# Side-chain swaps in a minibinder against a Nocardia recombinase

The target is a resolvase/invertase-type recombinase catalytic domain-containing protein from Nocardia.

Target sequence: MPPAPVSPAERTAGTPTAIGILRQDISGRHRRRDERIVEWLAQRWGYELPALLIVDDTELAPTLLLIEHIRAAAADAVIAPDREHIWPARRAVTELCDLILAGSEKTWPRGYHWPPFGYAEDELTVARPRGLTTGYRILG

Starting binder sequence: SVRAAQRVLREPPGLVGSGAIDEALRLYREIKRLPRDSPEFQRKARRLAQVFQEARRAAEAAQ

The two are predicted to dock like this:
């Protein structure tokens, strides 16, 4: 029986949803391993994972494909295996939801203030706030 | 050119702001259904790349 309409507080208190993503040209022969890393982080941290996008060179706009799925699922996070799979899209993702790297277990929360375009990391003095690791994690 | 536009779409450095995202998604949905060699596809892909570039310039100006 589907639940009755929920309040915003109930949606945030319920099971969070994540969209997984990996780039086939980066994973190569390790695609299954990268899929499992994403799936296992979602399980360990308690996310429902309705989709794991496997993107190849034929995709015209990987970031827009991802955003379509984020919005359709009302996702709370995007989970990628590591940085190389997602880095160009990081700003767009964190406009909408959390960004999680499964291999390093790092999280950038929704609304994260990325360094300005064109700034060298050392000119900003702090490129990695300590709060980046306070995302959803299930200690096991 | 269309090839330059396609490169921008694959590595989109500056797609921020909900208005630009909405326009980009509308264009994306339209171009997914077009043959890659059609004039309509080429025109819309260039427009979509322009939306990315404008969004980046707006974000840079706000810094």
């Amino acid at each position: 029986m589907p639940p009755a309409p929920v309040s915003p507080a109930e949606r945030t208190a319920g099971t969070p949803t994540a969209i997984g993503i990996l780039r086939q040209d980066i994973s190569g022969r390790h695609r299954r391993r990268d899929e499992r890393i994403v799936e296992w982080l979602a399980q360990r941290w308690g996310y429902e994972l309705p989709a794991l996008l496997i993107v190849d060179d034929t995709e015209l706009a990987p970031t827009l494909l991802l955003i379509e799925h984020i919005r359709a699922a009302a996702a709370d996070a995007v989970i990628a295996p590591d940085r190389e799979h997602i880095w160009p899209a990081r700003r767009a993702v964190t406009e909408l939801c959390d960004l999680i790297l499964a291999g390093s277990e790092k999280t950038w929360p929704r609304g994260y203030h990325w360094p300005p375009f064109g700034y060298a990391e050392d000119e900003l003095t702090v490129a990695r706030p300590r709060g980046l690791t306070t995302g959803y994690r299930i200690l096991g | 050119s269309v090839r330059a536009a396609q490169r921008v779409l694959r590595e989109p450095p500056g797609l921020v702001g909900s208005g630009a995202i909405d326009e980009a998604l509308r264009l994306y949905r339209e171009i997914k259904r077009l043959p890659r060699d059609s004039p309509e596809f080429q025109r819309k892909a260039r427009r979509l790349a322009q939306v990315f570039q404008e969004a980046r310039r707006a974000a840079e100006a706000a810094q």

All structures and outcomes here come from computed predictions of the interface, and none from measurements of binding.

## 1. Tyr28→Lys and Leu48→Trp

Binder Tyr28, in helix 3, hydrogen-bonds to target Glu59 and lies against Ala61, Leu64, Leu65 and Glu68. Binder Leu48, in helix 4, also touches target Leu64. The swaps are predicted to destabilize the complex severely, so the starting design remains the current lead. No reliable pose emerges, but burying a lysine among leucines and crowding them with tryptophan could each be costly.

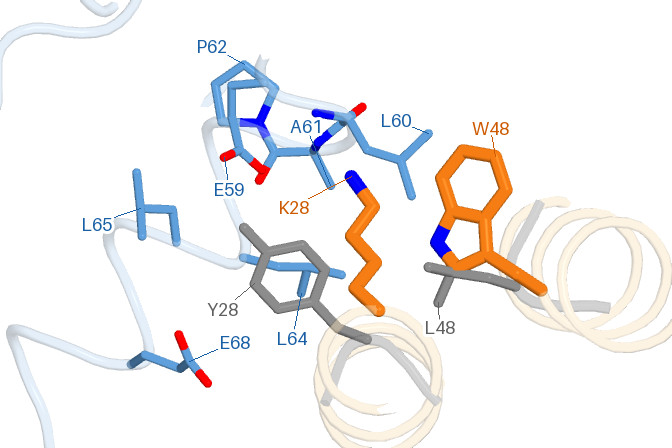
Tyr28→Lys and Leu48→Trp overlaid on the earlier pose, with old side chains gray, new ones orange, and target residues, including Glu59, Leu64 and Glu68, blue. Throughout, dashed lines are the polar contacts of just the one model drawn; a bond that most other predictions lack is treated as absent in the text.

## 2. Pro12→His and Tyr28→Phe

Binder Pro12 sits in a loop against target Thr63, while the swap at 28 removes the hydroxyl from the ring beside target Glu59. Predicted affinity increases, and this variant becomes the current lead.

His12 makes no lasting contact, and Phe28 keeps target Ala61, Leu64 and Leu65 without the hydrogen bond. The binder shifts, bringing its Val2 to target Leu60 and its Gln6 to target Ala61 and the Thr63 backbone. A nonpolar ring may suit this patch better, though either swap could drive the gain.

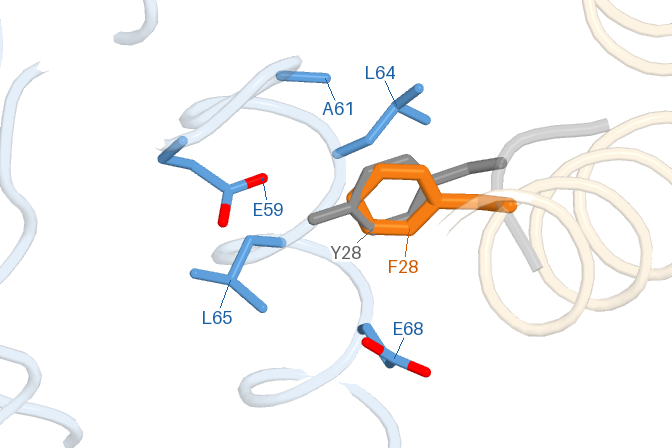
Tyr28→Phe beside target Glu59, Ala61, Leu64, Leu65 and Glu68.

## 3. Phe28→Val and Ile31→Thr

In binder helix 3, Phe28 covers target Ala61, Leu64 and Leu65, whereas Ile31 has no consistent partner. This pair is predicted to be highly damaging and is dropped. Val28 no longer reaches target Leu65, and Thr31 remains unengaged. Lost hydrophobic coverage is a likely cause, although threonine may also weaken the helix.

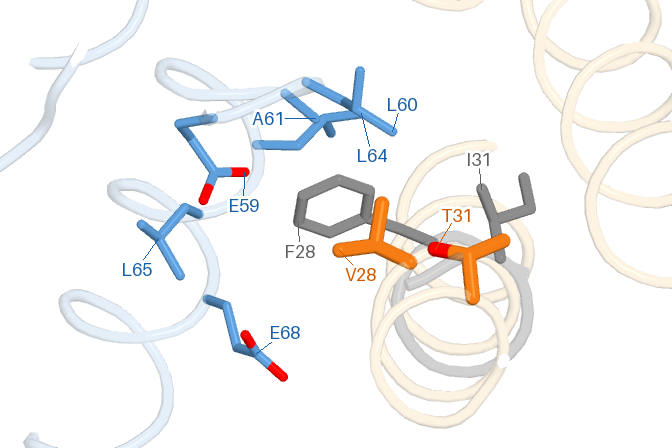
Phe28→Val and Ile31→Thr near target Leu60, Ala61, Leu64 and Leu65.

## 4. Arg10→Ser and Val16→Lys

Binder Arg10, in helix 1, hydrogen-bonds to target Thr63 and touches Pro88. Binder Val16, in helix 2, nestles among target Ile67, Ala92, Glu95 and Leu96. Predicted affinity decreases sharply, and the current lead stands. The variant cannot be placed with confidence. Serine may be too short to cover Pro88, and lysine may fit poorly in a mostly nonpolar site despite nearby Glu95.

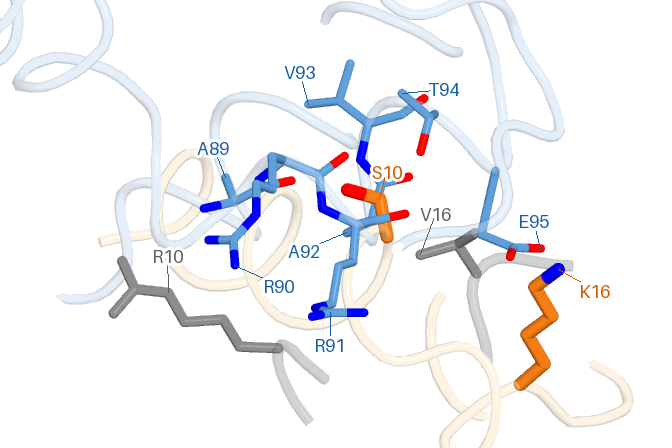
Val16→Lys and Arg10→Ser overlaid on the earlier pose, with target Arg91, Ala92 and Glu95.

## 5. Arg10→Tyr and Pro13→Asn

Binder Arg10 spans target Thr63 and Pro88, and binder Pro13, in helix 2, rests against target Arg91 and Glu95. The variant is predicted to destabilize the complex greatly and is set aside. Tyr10 leaves target Thr63, touches Pro88 and Phe117, and makes a backbone hydrogen bond to Arg91, which Asn13 also bonds to. These new bonds may not repay the loss of Thr63 contact or proline's rigidity.

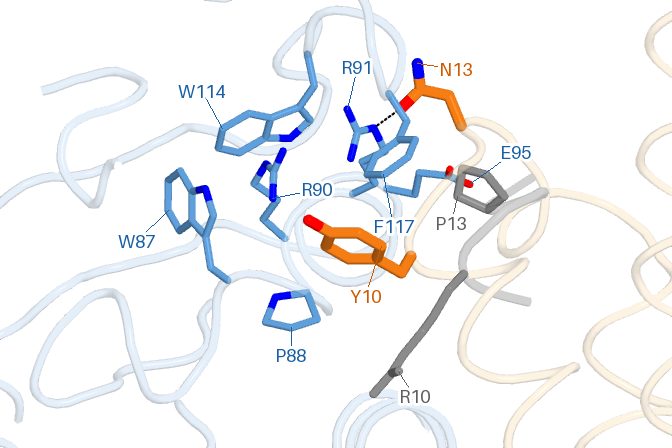
Arg10→Tyr and Pro13→Asn near target Pro88, Arg91, Glu95 and Phe117.

## 6. Gln6→Phe

Binder Gln6, in helix 1, touches target Ala61 and Thr63 and hydrogen-bonds to the Thr63 backbone. Alone, this swap is predicted to be very damaging, and it is not kept. In a shifted pose, Phe6 meets only target Leu60, and binder Arg10 loses its bond to Thr63. The ring probably cannot take glutamine's place against the polar backbone.

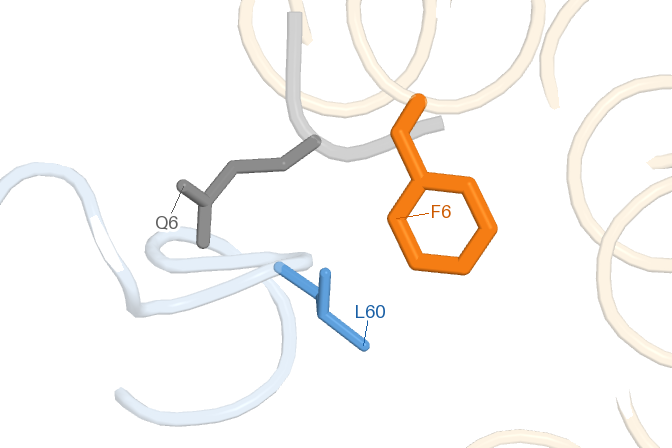
Gln6→Phe beside target Leu60, with the old binder overlaid on the new pose.

## 7. Phe28→Leu and Lys32→Arg

Binder Phe28 covers target Ala61, Leu64 and Leu65, and one turn along helix 3, Lys32 forms a salt bridge with target Glu68. Predicted affinity decreases, leaving the current lead in place. Arg32 preserves the bridge, but Leu28 misses target Leu65, as valine did. This suggests that the ring's reach matters, though neither variant isolates it.

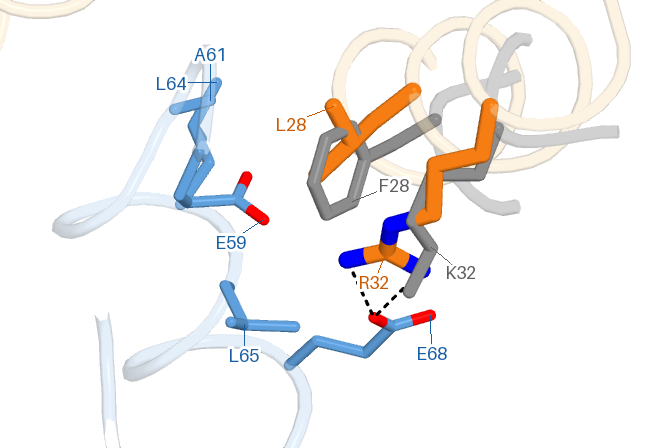
Phe28→Leu and Lys32→Arg with target Ala61, Leu64, Leu65 and Glu68.

## 8. Arg3→Glu and Arg29→Glu

Binder Arg3, in helix 1, grazes target Leu60, while binder Arg29, in helix 3, forms a salt bridge with target Glu68. Reversing both charges is predicted to destabilize the complex strongly, so the arginines stay. The pose moves, and neither glutamate holds a target contact. Repulsion from target Glu59 and Glu68 is a plausible explanation.

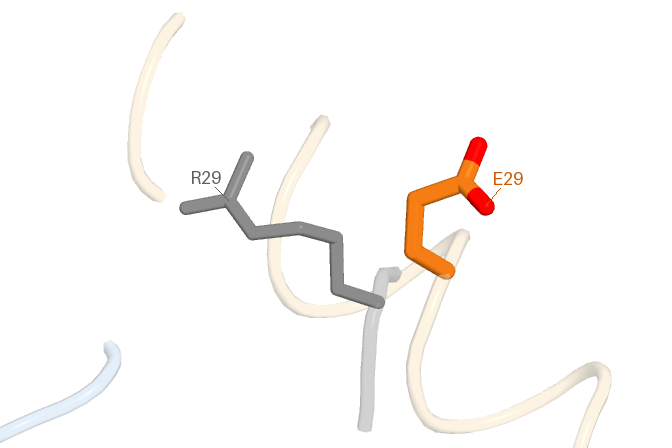
Arg29→Glu with the old binder overlaid on the new pose and no target residue near enough to draw.

## 9. Arg10→Met

Binder Arg10 lies along target Thr63 and Pro88, hydrogen-bonding to the threonine. The swap is predicted to be tolerated, with essentially no change, and the current lead keeps arginine. Met10 touches the same residues without the bond, suggesting that a long, flexible chain matters more here than charge.

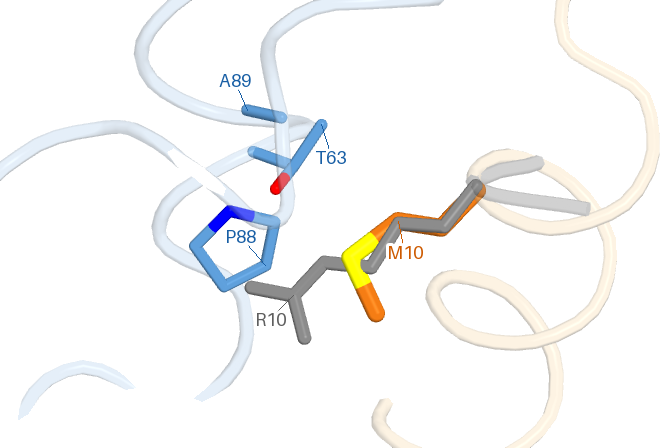
Arg10→Met beside target Thr63, Pro88 and Ala89.

## 10. Val16→Phe

Binder Val16 occupies the site formed by target Ile67, Ala92, Glu95 and Leu96. Predicted affinity decreases steeply, and valine is retained. The binder shifts, leaving Phe16 without a stable partner. The site probably lacks room for a ring, however hydrophobic.

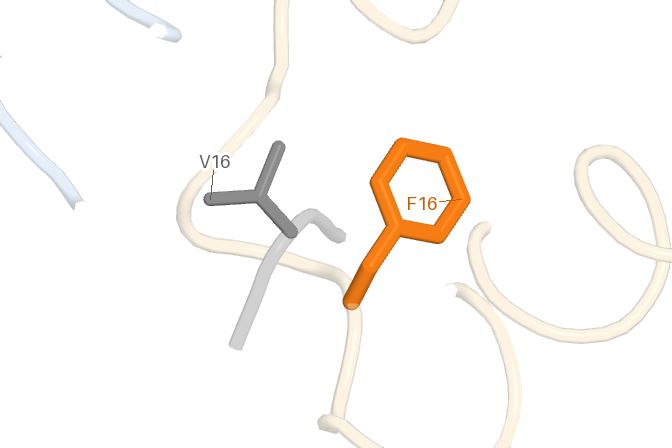
Val16→Phe with the old binder overlaid on the new pose and no target residue within drawing range.

## 11. Gln6→Met and Val16→Asn

Binder Gln6 bonds to the target Thr63 backbone, and binder Val16 fills the site beside target Ile67. Together the swaps are predicted to be severely damaging, and neither is kept. Met6 touches target Ala61, Thr63 and Leu64 but makes no hydrogen bond. Asn16 bonds to the target Ala92 backbone and loses Ile67. Both may be mismatches, one nonpolar at a polar site and the other the reverse.

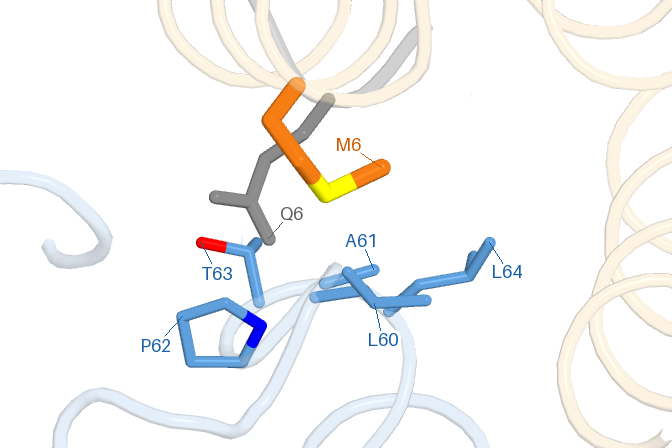
Gln6→Met near target Ala61, Thr63 and Leu64.

## 12. Gln6→Glu

Binder Gln6 offers a neutral amide to the target Thr63 backbone, and glutamate has a similar shape with a negative charge. The swap is predicted to stabilize the complex and joins the current lead.

Glu6 hydrogen-bonds to the backbone of target Thr63 and Leu64 and to the Thr63 side chain. These residues lie in the first turn of a helix, where backbone NH groups lack helical partners. The carboxylate likely caps that turn and complements its partial positive charge.

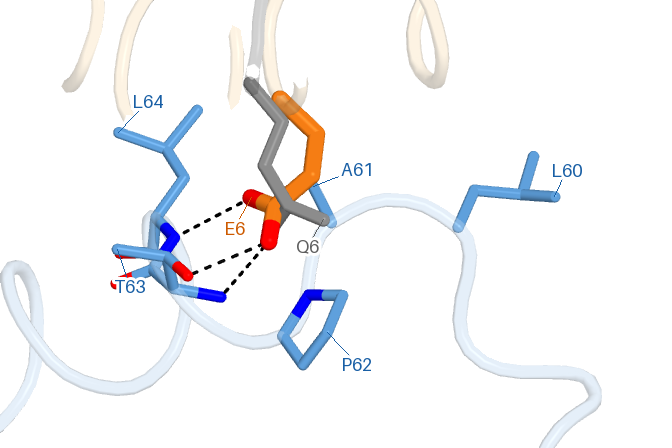
Gln6→Glu beside target Ala61, Pro62, Thr63 and Leu64.

## 13. Val16→Met and Leu25→Tyr

Binder Val16 sits among target Ile67, Ala92, Glu95 and Leu96, while binder Leu25, in helix 3, touches target Leu64, Glu68 and Arg71. A large decrease in predicted affinity leaves the current lead unchanged. Met16 loses target Ala92. Tyr25 bonds to the target Leu64 backbone and reaches Ile67, which binder Ile21 no longer touches. The added bulk may displace well-fitted neighbors.

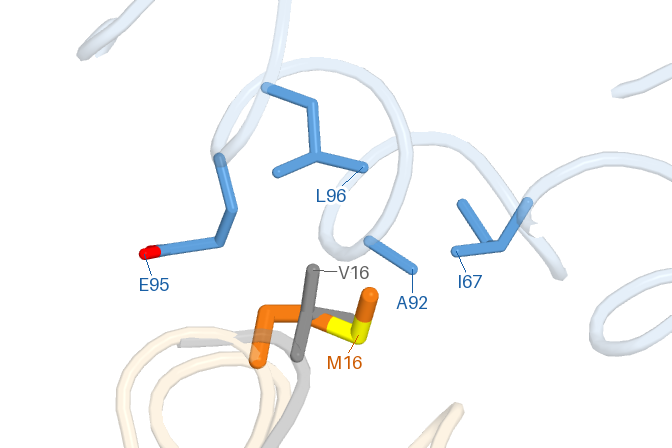
Val16→Met among target Ile67, Ala92, Glu95 and Leu96.

## 14. Arg3→Phe and Leu48→Phe

Binder Arg3 now rests on target Leu60, and binder Leu48 on target Leu64. The pair is predicted to be highly damaging and is discarded. Phe3 finds no lasting partner, while Phe48 keeps Leu64. Elsewhere, binder Arg10 and Ile21 lose target Pro88 and Ile67, respectively, so the rings may disturb how the binder seats.

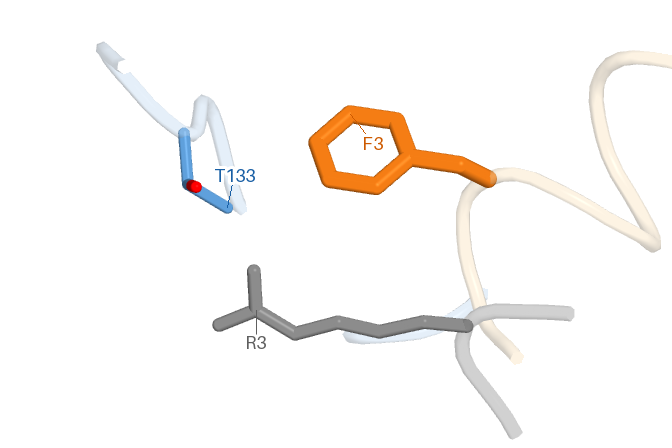
Arg3→Phe near target Thr133, with the old binder overlaid on the new pose.

## 15. Glu11→Met and Ile21→Phe

Binder Glu11, in helix 1, only brushes target Phe117, and binder Ile21, in helix 3, meets target Ile67. The variant is predicted to destabilize the complex and is not carried forward. Met11 settles against target Phe117, and Phe21 touches target Leu64 and Ile67. However, binder Val16 loses target Ala92 and binder Leu25 loses target Leu64, suggesting that new packing comes at the expense of old.

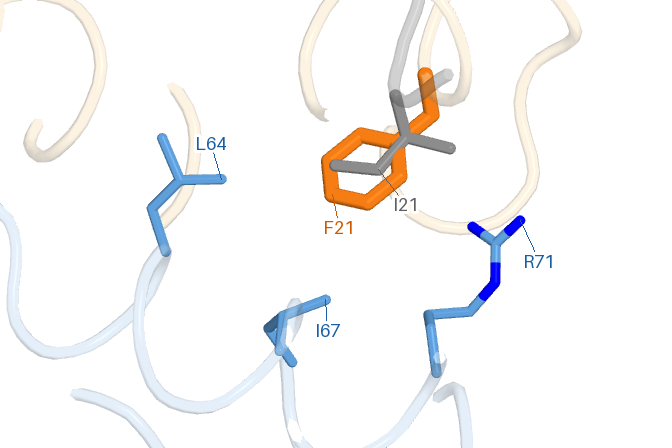
Ile21→Phe beside target Leu64, Ile67 and Arg71.

## 16. Glu6→Asp and Ala49→Leu

Binder Glu6 bonds to target Thr63 and Leu64, while binder Ala49, in helix 4, has no regular target contact. These swaps are predicted to be advantageous, and both enter the current lead.

Asp6 keeps the same hydrogen bonds, and Leu49 stays off the interface. The shorter acid may lose less freedom on binding, or leucine may steady the binder's fold. The contacts do not settle which swap helps.

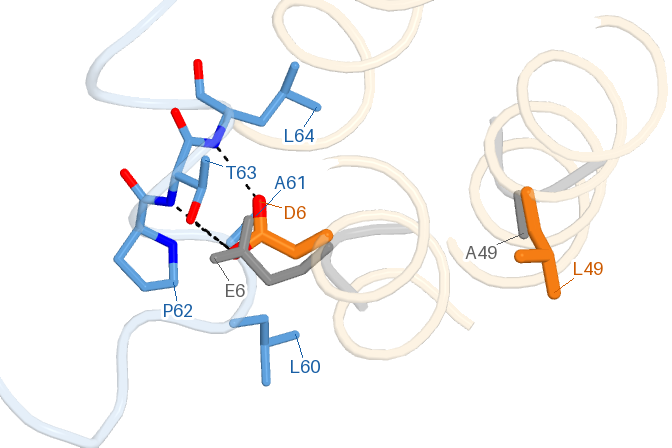
Glu6→Asp and Ala49→Leu, with target Ala61, Thr63 and Leu64.

## 17. Leu9→Arg and Arg10→His

In binder helix 1, Leu9 touches target Thr63 and Leu64, and Arg10 touches target Thr63 and Pro88. Predicted affinity decreases greatly, and the current lead holds. The binder adopts a different pose, with Arg9 skimming target Leu60 and Pro62 and His10 disengaged. A charge beside Leu64 is probably unfavorable, and histidine may lack the reach needed at position 10.

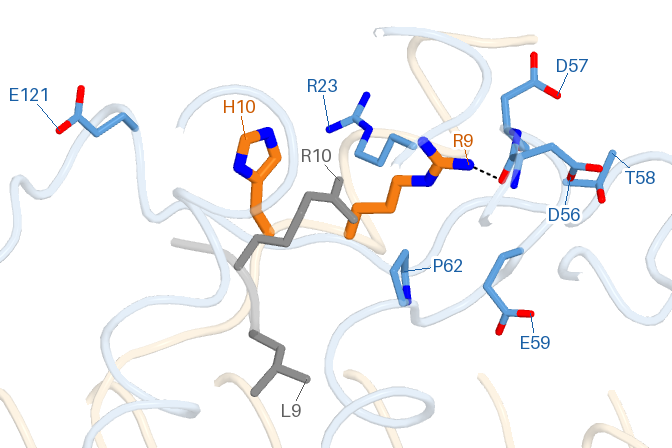
Leu9→Arg and Arg10→His near target Thr58, Glu59 and Pro62, with the old binder overlaid on the new pose.

## The final design

Variant 16 is the best overall, with a predicted affinity far above that of the start and a confidently modelled interface. It carries Gln6→Asp, Pro12→His, Tyr28→Phe and Ala49→Leu.

Final binder sequence: SVRAADRVLREHPGLVGSGAIDEALRLFREIKRLPRDSPEFQRKARRLLQVFQEARRAAEAAQ

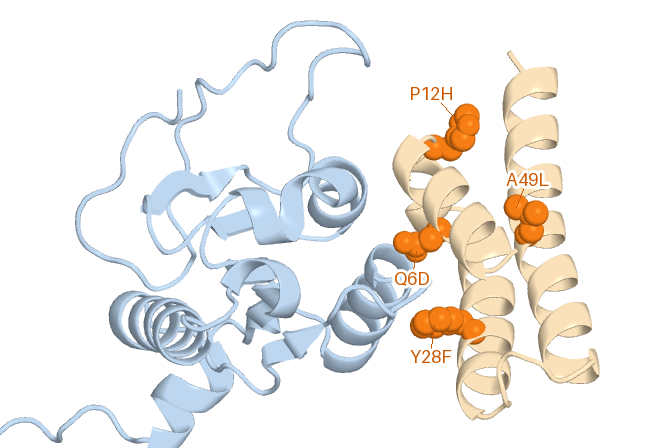
The final complex, with the target pale blue, the binder pale orange, and side chains that differ from the start as orange spheres.

## What this target wants from a binder

The predictions favor an acid at binder position 6 to cap the target helix at Thr63 and Leu64. Glutamate there is the only gain traced to a single swap, and aspartate preserves its bonds.

They also favor a fitted hydrophobic surface around target Leu64, supplied by binder Leu9, Leu25, Phe28, Leu48 and Phe52, with the ring at 28 extending to target Leu65. Binder Ile21 and a small, nonpolar Val16 cover target Ile67. Position 10 accepts a long, flexible arginine or methionine against target Thr63 and Pro88. In the final model, binder Asp22 and Lys32 pair with target Arg71 and Glu68, respectively, and binder Arg36 bonds to the target Thr58 backbone.

The clearest thing to avoid is phenylalanine at binder position 6 or 16. With less certainty, because the swaps come in pairs, the predictions disfavor smaller or charged residues at 28, polar or longer ones at 16, extra bulk at 21, 25 and 48, a charge at 9, and acids at 3 and 29.